# Mutating a minibinder against phosphoenolpyruvate–glycerone phosphotransferase

The target is phosphoenolpyruvate–glycerone phosphotransferase from the Terrabacteria group.

Target sequence: MIGLAIISHSEKLAEGAAELTREMAQDVPVSFAGGTVDGRLGSSLEKIICAIESVYSDDGVIILFDLGSSVMTAEVAIENMEEYKRSKIHIVDAPLVEGAIVAAIEISSGKSIQEVLDTLKAYKLNKY

Starting binder sequence: RLPYTFDELKDFYEENLGDSDSLLAYELKSILEDVEASKDDPKMNMMYMQLAVRDVEEYKKGRL

Co-folded model of the target and the binder:
């Protein structure tokens, strides 16, 4: 099953978005990462790696993020993963909350990774 | 092989962002702290170094 990883500079924001998304599609693997290791605003490579790997499968992972600077952290995390995983992990420029909910519903209905990615293109924000 | 050493990244931060309240200043400071904290974990240390380098490069390109 395709997994969702919700990445934010705020742990509370990432957790809240994941909570809403899980309520809408309880069968979909959803993870989150936000804040620094010690709980301040910012990013943690360790949290982001753990969030991605916790939902990873051969069906792939969709990553949603709050701000353009979060994407750089996710990119470094992906670049340091095993080669066979990198092509299955997709960072998507869609609204964090609406994009996560739409993606989760589509995954739960059995859509392919490409079908979900195509749907999310309609929500693109150019955050980066 | 990274284009900057840790000392060069610290100097960049202090010279360009040390008095800033920007998100970039906050993030780069936090990343540099993580580089120091991960000195005994070479894999994580390299990843934090890669991230710090990327932040500095994006700032120099006017993207952040």
């Amino acid at each position: 099953m395709i997994g969702l990883a919700i990445i934010s500079h705020s742990e509370k924001l990432a957790e809240g978005a994941a909570e809403l998304t899980r309520e809408m599609a309880q069968d979909v693997p959803v993870s989150f990462a936000g804040g620094t290791v010690d709980g301040r605003l910012g990013s943690s490579l360790e949290k982001i790696i753990c969030a991605i790997e916790s939902v990873y499968s051969d069906d792939g992972v969709i990553i949603l993020f709050d701000l353009g600077s979060s994407v750089m952290t996710a990119e470094v995390a992906i670049e340091n993963m095993e080669e066979y995983k990198r092509s299955k992990i997709h960072i998507v420029d869609a609204p964090l909350v609406e994009g996560a909910i739409v993606a989760a519903i589509e995954i739960s209905s059995g859509k392919s990774i490409q079908e979900v990615l195509d749907t999310l293109k309609a929500y693109k924000l150019n955050k980066y | 092989r990274l284009p900057y050493t840790f000392d060069e990244l610290k100097d960049f931060y202090e010279e360009n962002l040390g008095d800033s309240d920007s998100l970039l200043a906050y993030e780069l400071k936090s990343i540099l702290e993580d580089v120091e904290a991960s000195k005994d974990d070479p894999k994580m240390n390299m990843m934090y170094m890669q991230l710090a380098v990327r932040d500095v490069e994006e700032y120099k390109k006017g993207r952040l």

Every structure and binding outcome here is a computational prediction, not a measurement.

## Trial 1: E33K, Y48F, L51F, R54M

In the starting binder, our first template, E33 forms a salt bridge with target R40, Y48 rests on target L45, and L51 sits against target L45, M72, T73 and V76. Binder R54 lies across target M72 and pairs with E75 and E79. With the four mutations, predicted association is disfavored relative to the template, which stays. No reliable bound structure emerges. Removing the binder's half of these salt bridges is a plausible cause, though no mutation is tested alone.

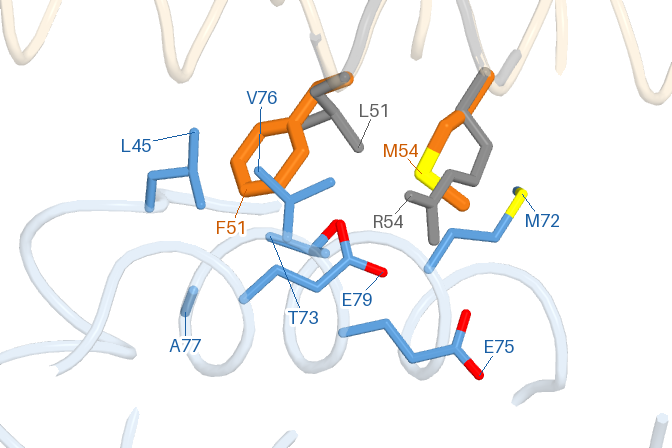
L51F and R54M are overlaid on the template's pose near target L45, M72, E75 and E79, with old side chains gray, new ones orange and target residues blue. Throughout, dashed lines are the polar contacts of just the one model drawn; the discussion ignores those that don't recur across predictions.

## Trial 2: Y26Q

Binder Y26, on helix 2, leans on target L41 and hydrogen-bonds to its backbone. Y26Q leaves predicted binding about unchanged and is not kept. Glutamine finds no lasting contact, and binder E27 loses its hydrogen bonds to target H9 and S69, suggesting that these interactions add little in this template.

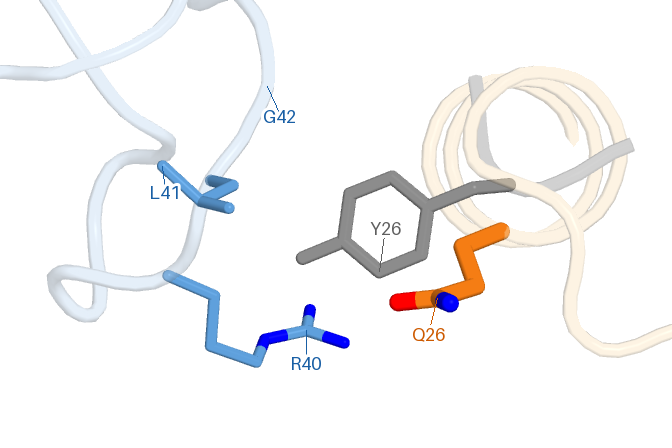
Y26Q is shown beside target R40, L41 and G42.

## Trial 3: L23V, S30E, E33Q, R54F

Binder L23 grazes target H9, L67 and S69, and binder S30 grazes target T36 and R40. Binder E33 and R54 supply the salt bridges. The variant's predicted affinity comes out behind the template's, so it is dropped. Its placement on the target is uncertain. As in trial 1, both salt-bridging residues are replaced, which may account for the loss.

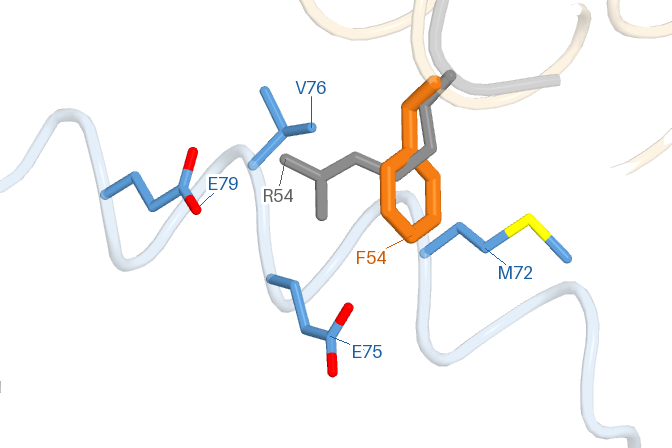
R54F is shown with target M72, E75, V76 and E79.

## Trial 4: D55F

Binder D55, on helix 3, only brushes target M72. If D55F were made, binding would be expected to improve greatly, and this variant becomes the template. F55 now packs against M72. Methionine's flexible, nonpolar side chain suits an aromatic ring, so the gain likely comes from covering it with a hydrophobic partner in place of a carboxylate that prefers water.

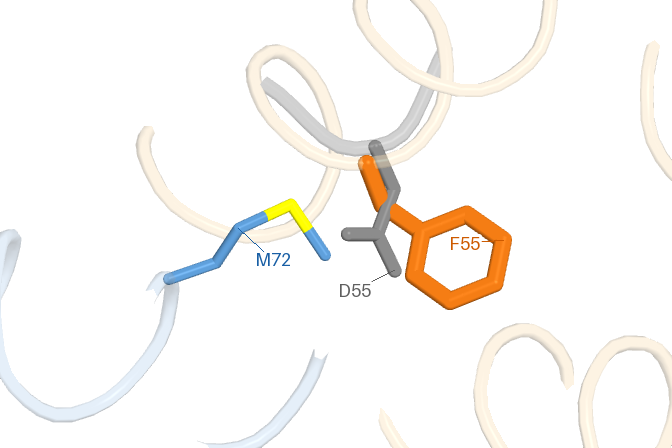
D55F is shown next to target M72.

## Trial 5: F55W

Binder F55, which covers target M72, becomes the larger tryptophan. In predicted binding, F55W puts the binder on par with the template, and F55 stays. W55 still meets M72, while binder L23 loses its packing against target H9. The extra ring apparently brings no net benefit.

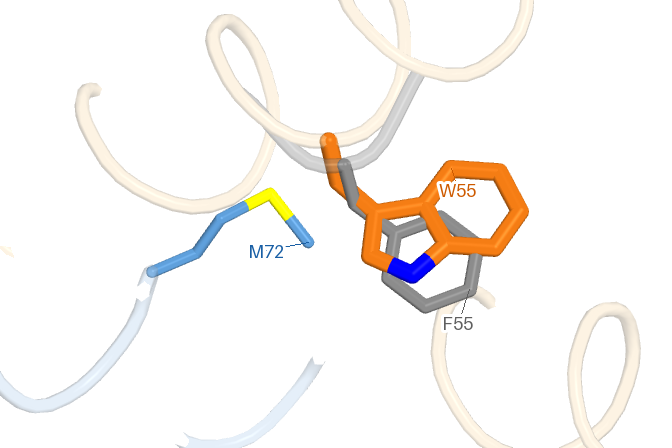
F55W is shown next to target M72.

## Trial 6: F55M

The same binder ring over target M72 now becomes a flexible methionine. For the binder carrying F55M, modelled association is level with the template, which is retained. M55 keeps the M72 contact, though binder E33 loses its salt bridge to target R40. Position 55 seems to need hydrophobic bulk more than aromaticity.

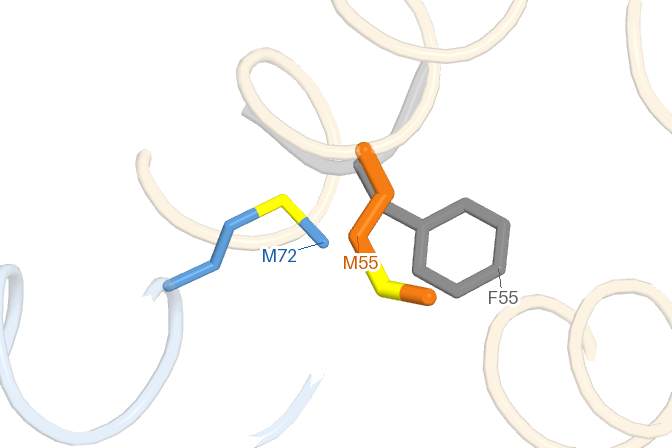
F55M is shown next to target M72.

## Trial 7: E27S, M47I, Q50Y, F55M

Binder E27 hydrogen-bonds to target H9 and S69, and binder M47 nestles against target L45, I49 and N80. Binder Q50 hydrogen-bonds to that same N80, and F55 covers target M72. Together the mutations sharply weaken predicted binding and are discarded. No dependable pose is found. Since F55M alone is tolerated, the damage probably involves the other three.

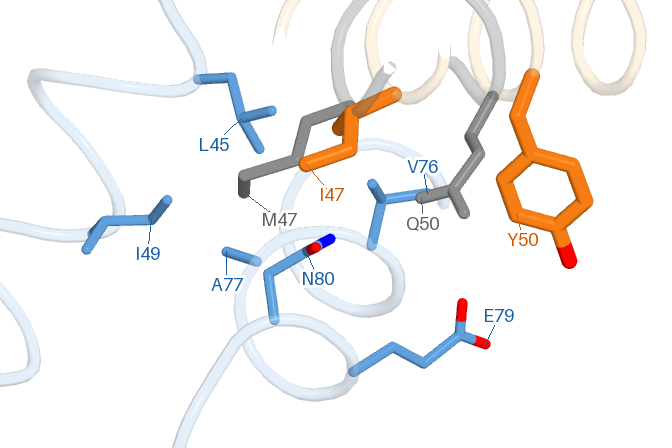
M47I and Q50Y are shown among target L45, I49, V76 and N80.

## Trial 8: Y48I

Binder Y48, on helix 3, rests on target L45. The computed affinity of the Y48I variant comes out even with the template, which is unchanged. Isoleucine also packs against L45, while binder M47 loses its contact there. The tyrosine ring appears dispensable.

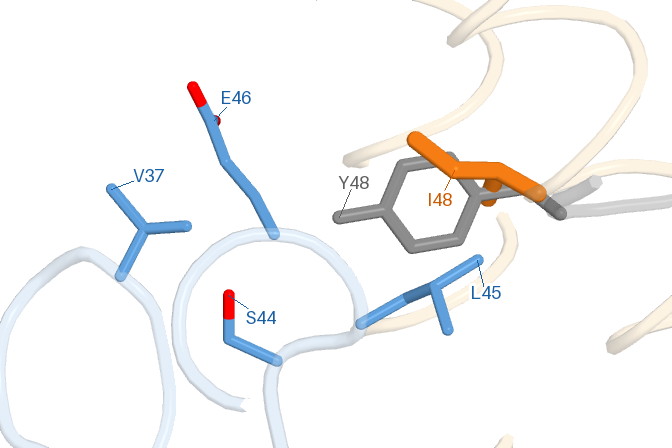
Y48I is shown with target V37, S44, L45 and E46.

## Trial 9: E27R, Y48R, R54K, E58Q

Binder E27 bonds to target H9 and S69, Y48 touches target L45, and R54 pairs with target E75 and E79. Binder R54 and E58 both touch target M72. With these mutations, binding is predicted to be compromised, so the template stands.

Binder R27 bonds only to target H9, R48 gains a salt bridge to target E46, and K54 keeps both acidic partners while touching target M72 and V76. Q58 stays on M72, and binder Q50 also reaches V76. However, binder L23 and E33 lose their contacts with target H9 and R40, respectively. Losses along helix 2 may outweigh the new contacts.

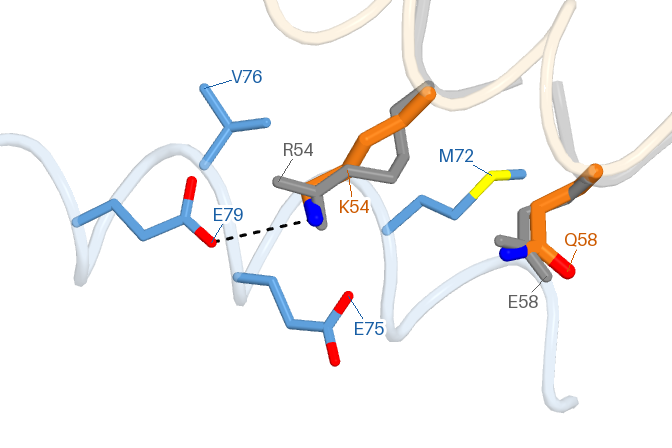
R54K and E58Q are shown with target M72, E75, V76 and E79.

## Trial 10: Y48N

Binder Y48, still against target L45, becomes a small polar residue. In modelled binding, Y48N makes the binder superior to the template and is carried forward. N48 hardly reaches L45, and binder M47 no longer packs there either. The contacts do not explain the gain.

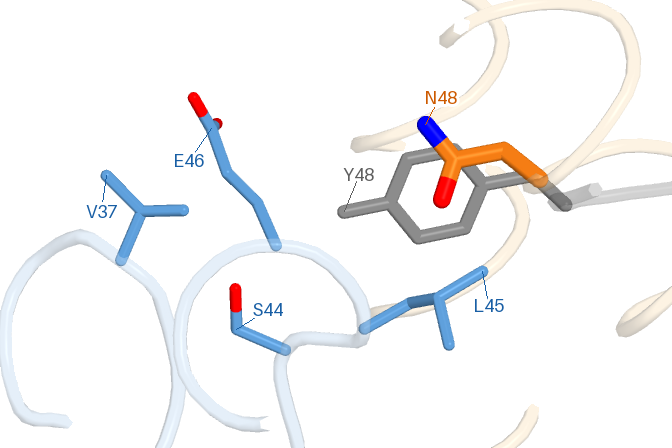
Y48N is shown with target V37, S44, L45 and E46.

## Trial 11: E27T, E33W, M47N, R54V

Binder E27 and E33 make polar contacts with target H9, S69 and R40. Binder M47 sits on target I49 and N80, and R54 spans target M72, V76, E75 and E79. For this variant, predicted association is strongly disfavored, and the template is kept. No trustworthy complex results. Stripping out charge pairs and a hydrophobic contact at once is probably too much, but the effects cannot be separated.

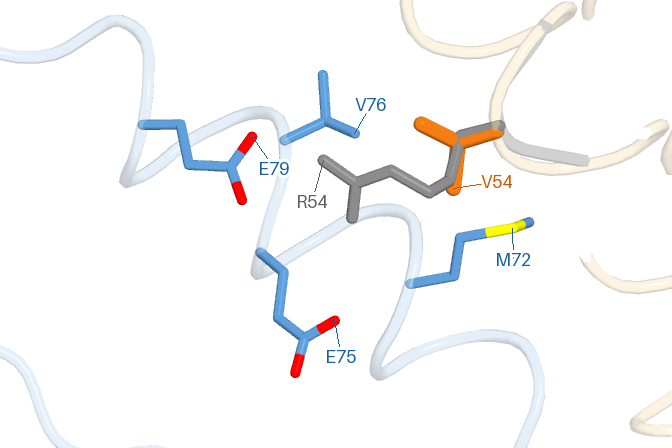
R54V is overlaid on the template's pose near target M72, E75, V76 and E79.

## Trial 12: N45H

Binder N45, on helix 3, has no stable contact with the target. N45H leaves computed binding essentially unchanged and is not adopted. Histidine finds no partner either, as expected for a position outside the interface.

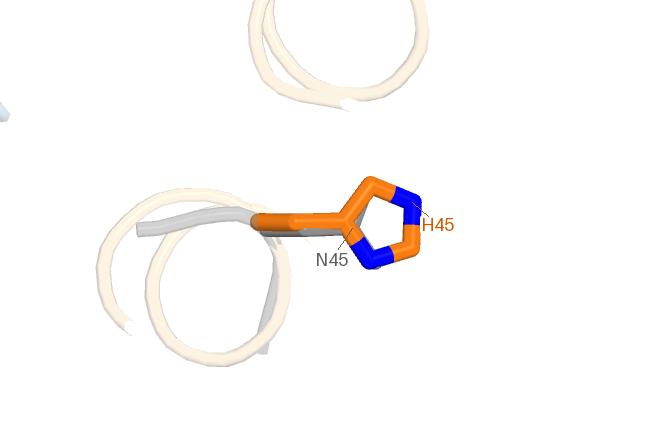
N45H is shown with no target residue near enough to draw.

## Trial 13: Y26R, S30A, E58Q, K60A

In this template, binder Y26 only skims target L41, S30 hydrogen-bonds to the backbone of target S43, E58 touches target M72, and K60 has no regular target partner. The variant's predicted affinity comes out ahead, making it the new template. R26 skims L41, A30 brushes target T36, Q58 stays on M72, and A60 remains unengaged. Binder L23 gains packing against target L41. That contact and alanine's preference for helices may both help, but no single mutation can be credited.

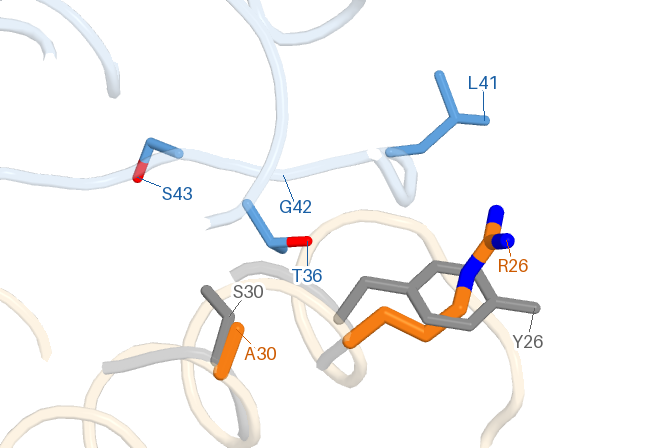
S30A and Y26R are shown with target T36, L41, G42 and S43.

## Trial 14: L51P

Binder L51, within helix 3, packs against target M72, T73 and V76. L51P is predicted to impair binding severely and is rejected. P51 touches target L45 instead, and binder Q50 picks up target V76. Binder M44 loses target L45 and E46, and M47 loses target I49. Proline lacks the backbone hydrogen-bond donor a helix needs, so it likely distorts the helix as well as removing leucine's packing.

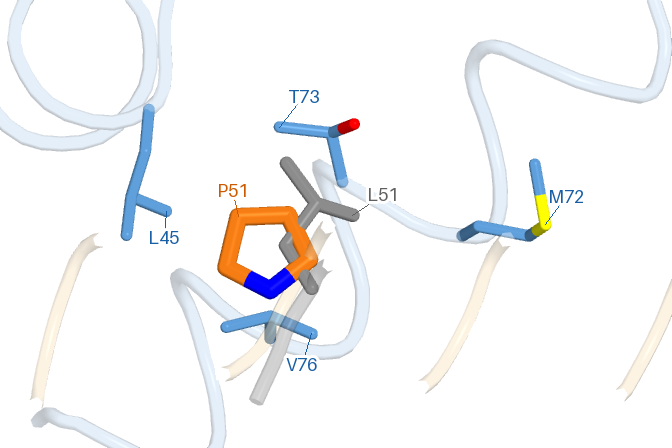
L51P is shown among target L45, M72, T73 and V76.

## Trial 15: Q58V

Binder Q58 lies against target M72. In predicted binding, Q58V makes the binder inferior to the template, so glutamine stays. Valine still touches M72, while binder L23 loses its packing on target H9. A short, β-branched side chain may suit this helical site less well than glutamine or glutamate.

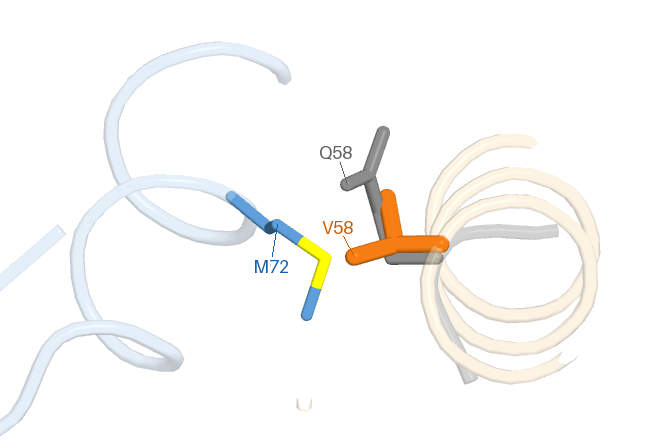
Q58V is shown next to target M72.

## Trial 16: M47Y

Binder M47 sits against target I49 and N80. For the binder carrying M47Y, modelled association is heavily disfavored, and the template stands. Tyrosine touches the same residues, so the contacts do not explain the drop. Its rigid ring may fit less well than flexible methionine.

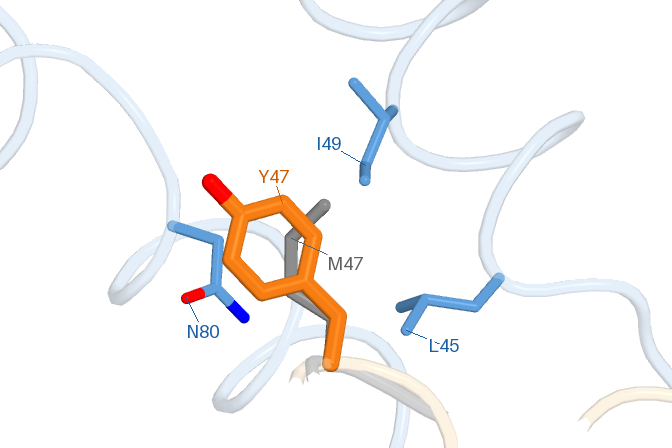
M47Y is shown with target L45, I49 and N80.

## The final design and what the predictions favor

The best design is the trial 13 template, carrying Y26R, S30A, Y48N, D55F, E58Q and K60A. Its interface is modelled with confidence, and it is predicted to bind far better than the start.

Final binder sequence: RLPYTFDELKDFYEENLGDSDSLLARELKAILEDVEASKDDPKMNMMNMQLAVRFVEQYAKGRL

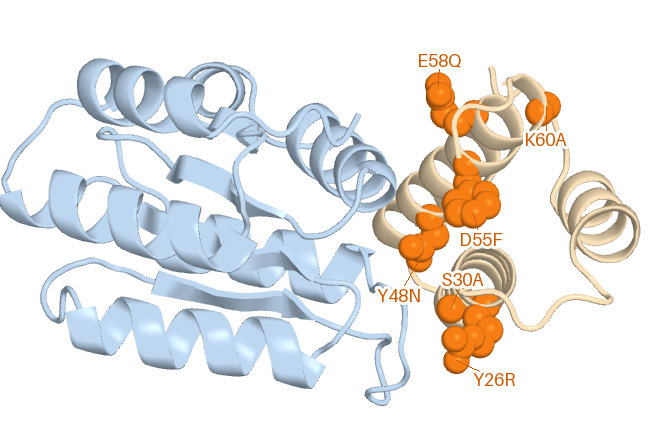
The final complex is shown with the target pale blue, the binder pale orange and side chains that differ from the start as orange spheres.

The predictions favor a binder whose helix 3 covers the target surface around M72 and V76. The clearest gain comes from a large hydrophobic side chain at binder position 55, where phenylalanine, tryptophan and methionine fare alike. Leucine at 51, methionine at 47 and a long polar residue at 58 accompany it, while asparagine is preferred to tyrosine at 48.

The favored design also keeps binder R54 opposite target E75 and E79, Q50 bonded to target N80, and M44 on target L45 and E46. On helix 2, binder L23 packs against target H9 and L41, E27 bonds to target H9 and S69, and E33 pairs with target R40. None of these positions is mutated alone, and the polar contacts of E27 or E33 can lapse without evident cost, so their individual value is less certain.

The predictions disfavor proline at 51, tyrosine at 47, valine at 58, aspartate at 55, and replacing several polar interface residues at once.